The target was a DUF47 family protein from a Nitrospinota bacterium.

Target sequence: MLSDVVGRLSRFFFPEEVDFFGPMGEMLKLISSGVDLYLDACSKQSLTQEEKERLLDNLKRLEKKGDEILVRVAGGLKRTFTPPYSAMDLRRMFECLDNAVDMLDESAKLVIHSNYRSGFPAFVSEQLEIYRKGIAEAMALPELMADSRANMGKIAATLDLMNAMETAADAVYWRHKKEILAGINAAAEANRLMDYRRGMMDEMILDRMEELLDTLVDMIKTVEDLLIEHA

Starting minibinder sequence: MLTYDEVAEKFIKIKKENEEFREALKKARKTKKKRSYTSLMLVALMASEDLTISEIKDLKEYMIGGILSDEEIQELLEKVENA

All structures and binding outcomes here were computed predictions, not measurements.

## Variant 1: L45F

Binder L45, in helix 3, packed against target M201 and made a backbone hydrogen bond to R197. The predicted effect of L45F on affinity was a steep decline from the starting design. No reliable pose emerged, perhaps because the ring fitted poorly in leucine's place.

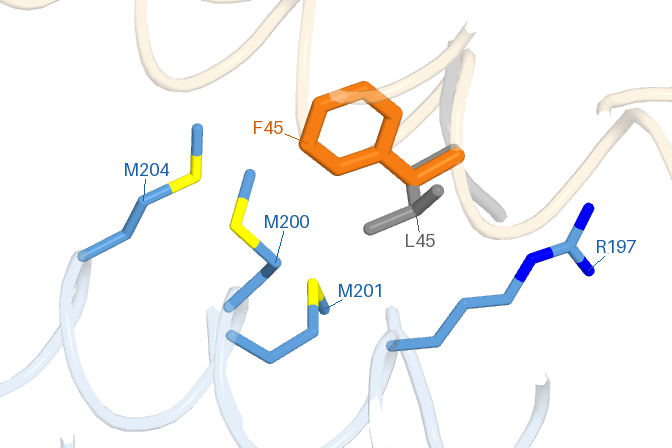
L45F beside target R197, M200, M201 and M204, with the old side chain gray, the new orange and target residues blue. In every panel, a dashed line is a polar contact in that particular model; some don't hold up in repeat predictions, and the text doesn't count them.

## Variant 2: S48D and K57R

Binder loop residue S48 made a backbone hydrogen bond to target R197, while K57 in helix 4 grazed target Y196. Together, S48D and K57R seemed to leave predicted affinity about intact. D48 only brushed R197, and R57 brushed target A188 and Y196. New packing between binder L42 and target I205 may have offset the lost bond. Neither edit was kept.

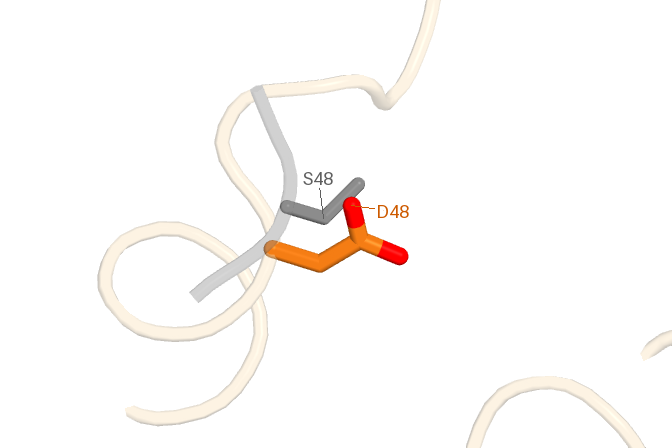
S48D, with no target residue near enough to draw.

## Variant 3: R35E

Binder R35, in helix 3, formed a salt bridge with target E106 and met R208 through packing and a backbone hydrogen bond. R35E disfavored binding in the prediction. The R208 contacts survived, but the bridge vanished, as did binder S39's hydrogen bond to R208. E35 also lay near target E211, so charge repulsion probably contributed.

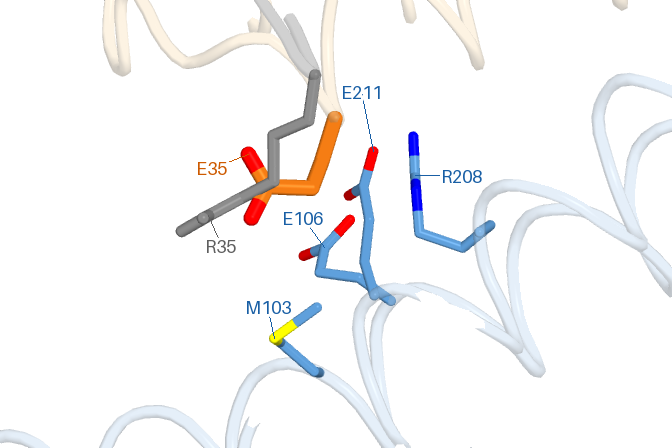
R35E with target M103, E106, R208 and E211.

## Variant 4: I53V

Binder I53, in helix 4, nestled against target A188, N191, L193 and Y196. I53V pushed predicted binding downward. The complex could not be placed with confidence, but valine, one carbon smaller, may have underfilled this site.

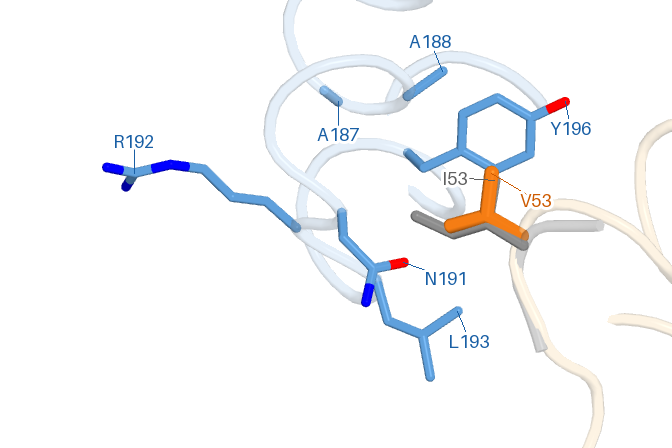
I53V among target A188, N191, L193 and Y196.

## Variant 5: I53N

I53N put an amide at the same binder position, where isoleucine met target A188, N191, L193 and Y196. Its computed effect on binding was strongly unfavorable, again without a dependable pose. Taken with valine, this suggested that the site needed both bulk and nonpolar character.

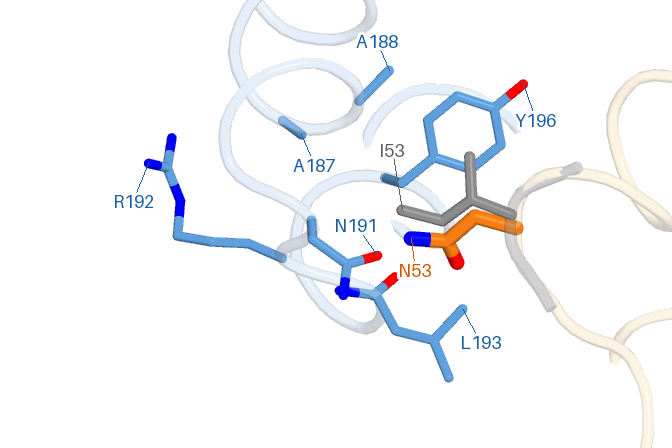
I53N overlaid on the earlier pose, near target A188, N191, L193 and Y196.

## Variant 6: L42A

Binder L42, in helix 3, lay against target L110, M201 and M204. In the model, L42A appeared to leave the binder better at binding. Alanine still reached L110 and M201. Binder E20, R35 and M46 gained packing with target H113, M103 and Y116, respectively, although binder I56 lost M200. A smaller side chain may have let the helix settle more favorably. This became the working design.

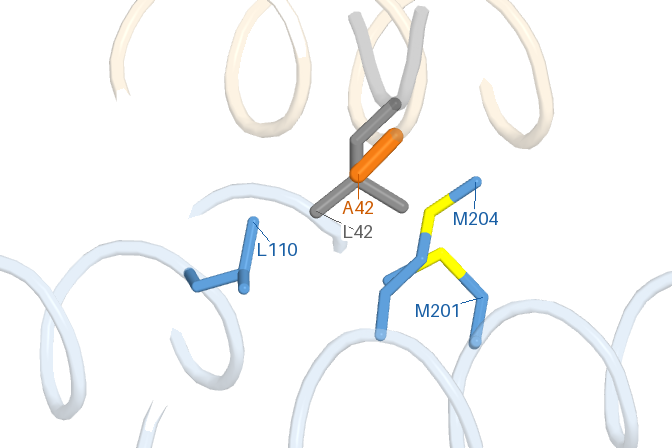
L42A facing target L110, M201 and M204.

## Variant 7: E23L and M41I

Binder E23, in helix 2, had no lasting target contact, and M41 in helix 3 rested on target M204. With E23L and M41I, predicted affinity declined from the working design. L23 made no stable contact and I41 retained M204, but binder E20 stopped packing against target H113. Neither edit could be blamed individually.

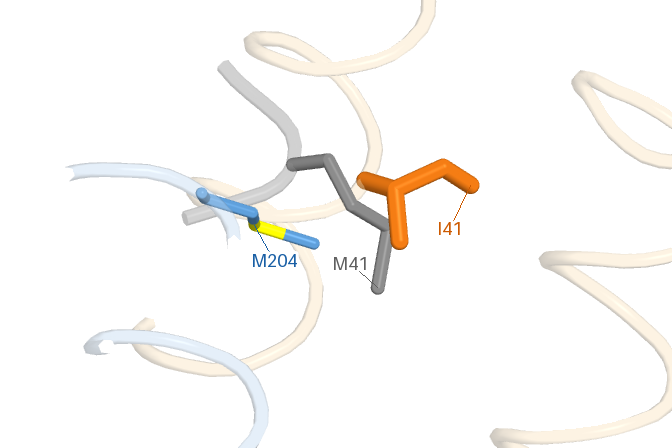
M41I beside target M204.

## Variant 8: E20R

Binder E20, in helix 2, hydrogen-bonded to target H113 and packed against it. E20R seemed to enhance predicted affinity. R20 kept the packing without the hydrogen bond in this model, and binder L45 gained contact with target M200. Arginine's long, flat-ended side chain may have suited the histidine ring. E20R joined the working design.

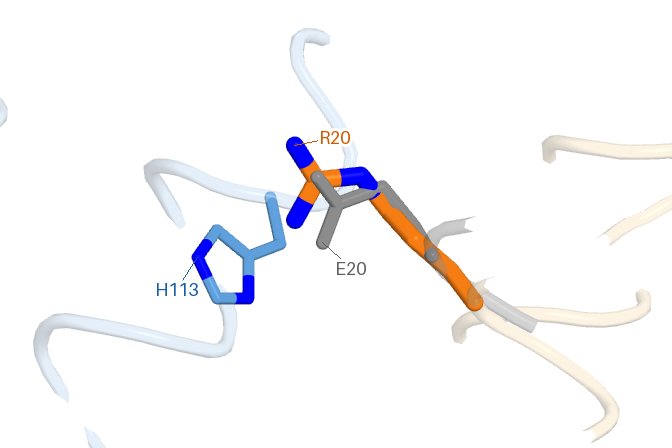
E20R beside target H113.

## Variant 9: D50A and I56Q

Binder loop residue D50 skimmed target R197, and I56 in helix 4 packed against target Y196. D50A with I56Q strongly disfavored modelled binding. A50 had no persistent contact, while Q56 stayed on Y196. Binder I64 gained target M204, but binder L45 lost its packing with R197 and M201. Either removing an acid near R197 or making position 56 polar could have unsettled that region.

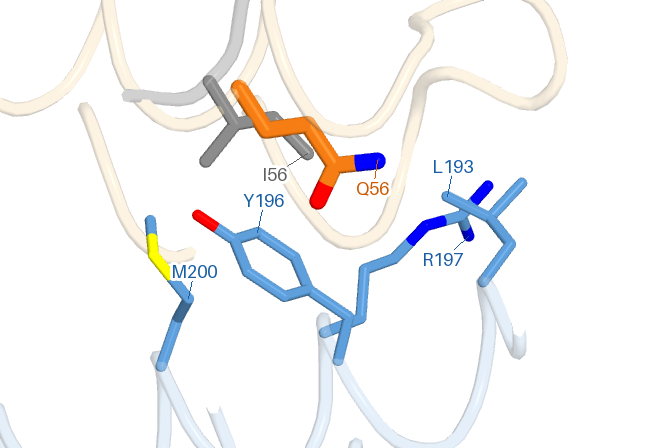
I56Q near target L193, Y196, R197 and M200.

## Variant 10: A24E and K60Y

Binder A24, in helix 2, made no steady contact. K60, in helix 4, packed against target M200 and formed a salt bridge with E203. A24E and K60Y together pushed predicted binding upward. E24 grazed target H113, while Y60 gave up the bridge and covered M200 and M204. Binder M41 lost M204, and binder K27 came near the like-charged target K109. Aromatic packing on methionines plausibly outweighed these costs, though the edits were not separated. Both entered the working design.

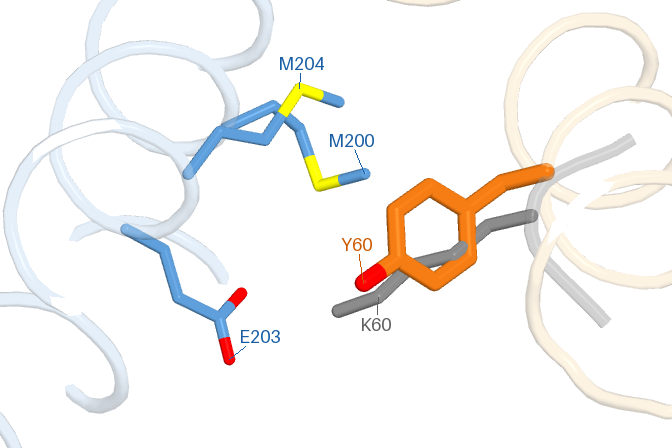
K60Y with target M200, E203 and M204.

## Variant 11: L45S and S48A

Binder L45 now packed against target R197, M200 and M201, and both it and S48 made backbone hydrogen bonds to R197. The computed verdict on L45S with S48A was strongly unfavorable. Both bonds persisted, but S45 packed only against M200. The pose shifted, and binder Y60 lost target M204. Reduced nonpolar packing was a likely cause, although S48A's share was unknown.

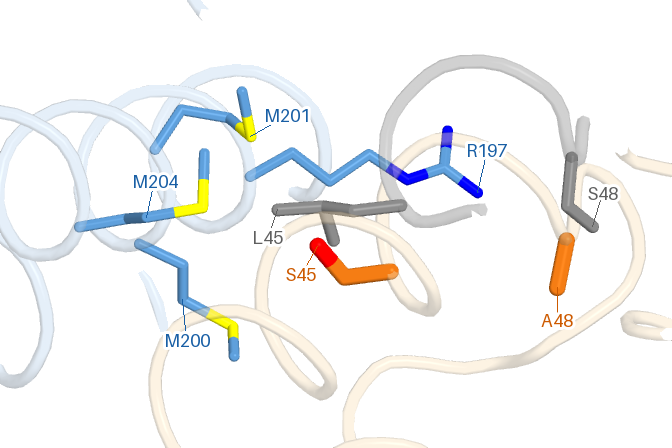
L45S and S48A near target R197, M200, M201 and M204.

## Variant 12: K57I

Binder K57 made only glancing contact with target Y196. In the model, K57I appeared to leave the binder much worse at binding, with no trustworthy pose. That faint contact did not explain the drop. Arginine had been tolerated alongside S48D, hinting that a long, charged side chain suited this position.

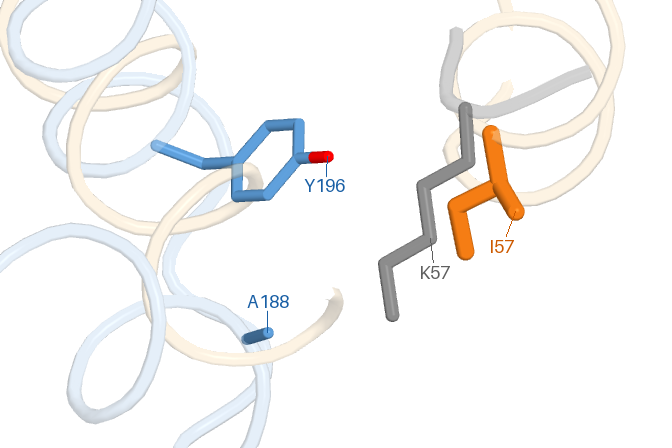
K57I overlaid on the earlier pose, near target A188 and Y196.

## Variant 13: E49A

Binder E49, in the loop between helices 3 and 4, lightly touched target R197. E49A brought a steep decline in predicted affinity, and the pose was uncertain. Attraction between glutamate and arginine may have mattered, but so little contact left the result largely unexplained.

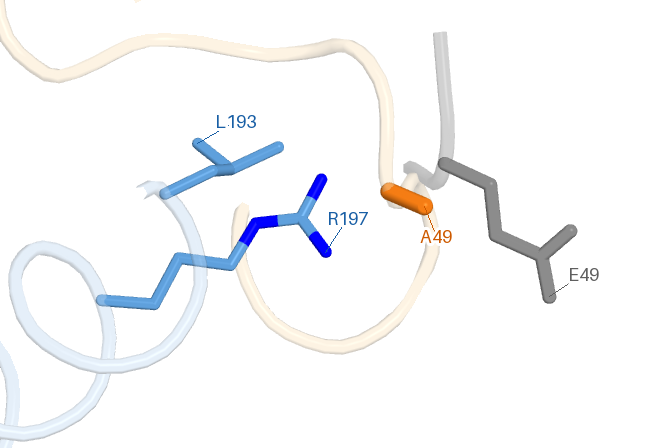
E49A overlaid on the earlier pose, near target L193 and R197.

## Variant 14: L45F

L45F was tried again on the updated working design, where leucine packed against target R197, M200 and M201. It seemed to diminish predicted affinity. F45 kept the backbone bond to R197 but packed against M200 and M204, suggesting that the ring could not sit as leucine had. Binder R20 and S39 also lost hydrogen bonds to target H113 and R208, respectively.

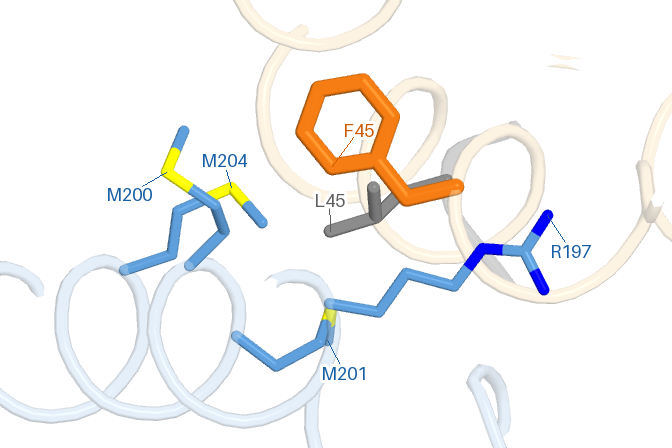
L45F with target R197, M200, M201 and M204.

## Variant 15: M46V and L59M

Binder M46, in helix 3, lay against target Y116 and M201, while L59 in helix 4 had no consistent contact. M46V with L59M heavily disfavored predicted binding. No credible pose was found. Valine may have lacked methionine's reach, but L59M could also have disturbed the binder.

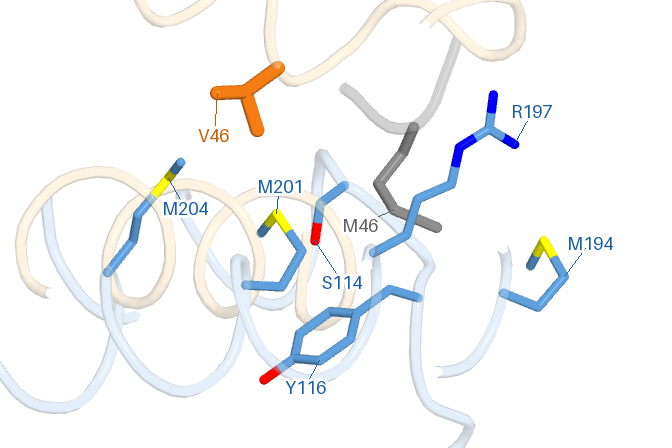
M46V overlaid on the earlier pose, near target S114, Y116 and M201.

## Variant 16: E24N

Binder E24 just grazed target H113. E24N moved predicted binding essentially nowhere and was not kept. N24 made no lasting contact, while binder R35 gained packing with target R208. The acid seemed dispensable, which pointed toward K60Y as the likelier source of the earlier paired gain.

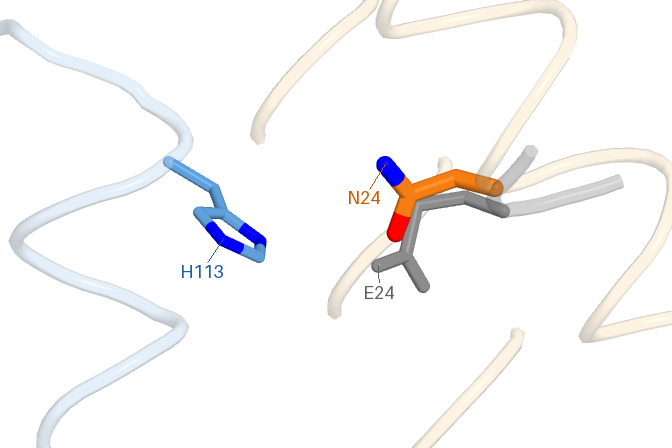
E24N near target H113.

## Variant 17: A42H

Binder A42 sat against target M201 and M204. The computed effect of A42H on binding was unfavorable. Histidine retained those contacts, added packing with target L110 and S114, and hydrogen-bonded to the L110 backbone. However, binder L45 lost its packing with target R197 and M200. Like leucine at position 42, histidine may have been too bulky for the helix to seat well.

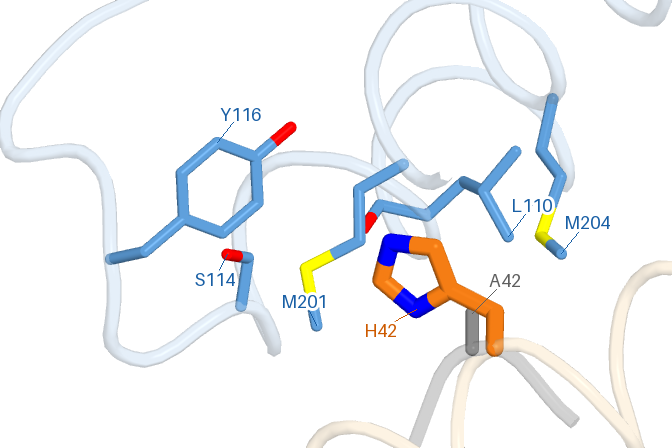
A42H among target L110, S114, Y116, M201 and M204.

## Variant 18: L45A

L45A shortened the binder side chain that packed against target R197, M200 and M201. In the model, it appeared to leave the binder far worse at binding. A45 kept the backbone bond to R197 but packed only against M200, as serine had. Binder I56 gained M200, apparently without compensating. Leucine's size and shape seemed to fit better than either smaller or aromatic replacements.

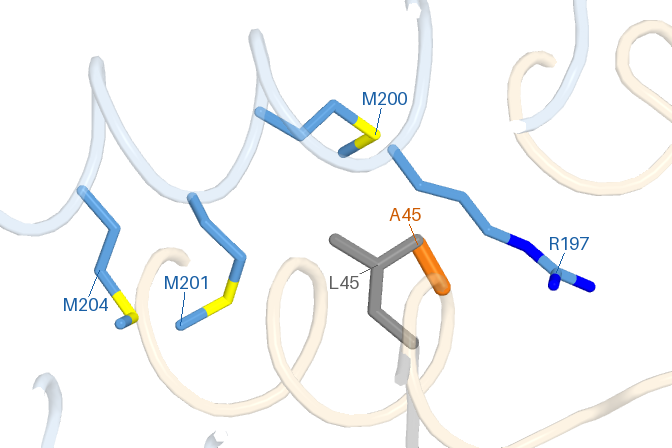
L45A beside target R197, M200, M201 and M204.

## What the predictions favored

The best design was variant 10, carrying E20R, A24E, L42A and K60Y. It was predicted to bind far better than the start, with a confidently modelled interface.

Final sequence: MLTYDEVAEKFIKIKKENERFREELKKARKTKKKRSYTSLMAVALMASEDLTISEIKDLYEYMIGGILSDEEIQELLEKVENA

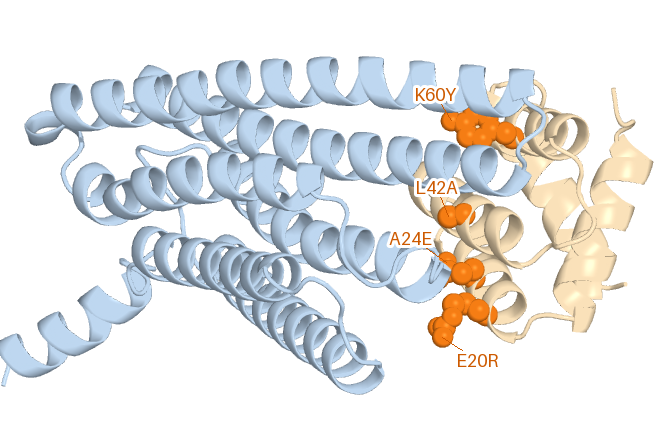
The final complex, with the target pale blue, the binder pale orange and changed side chains as orange spheres.

The predictions favored nonpolar packing over target M200, M201 and M204. On the binder, that meant a small alanine at 42, leucine at 45, and probably methionine at 46 and tyrosine at 60. Isoleucine at 53 suited the site formed by target A188, N191, L193 and Y196, with binder I56 nearby on Y196 and R197.

Polar contacts surrounded this core. Binder R20 met target H113, R35 hydrogen-bonded to target N99, and R35 and S39 engaged target R208. Binder L45 and S48 made backbone hydrogen bonds to target R197. Position 24 appeared more permissive.

The predictions argued against bulk at binder position 42, an acid at 35, smaller or aromatic residues at 45, and shorter or polar residues at 53. They also favored keeping charge at 49 and 57, even though those residues made little direct contact with the target.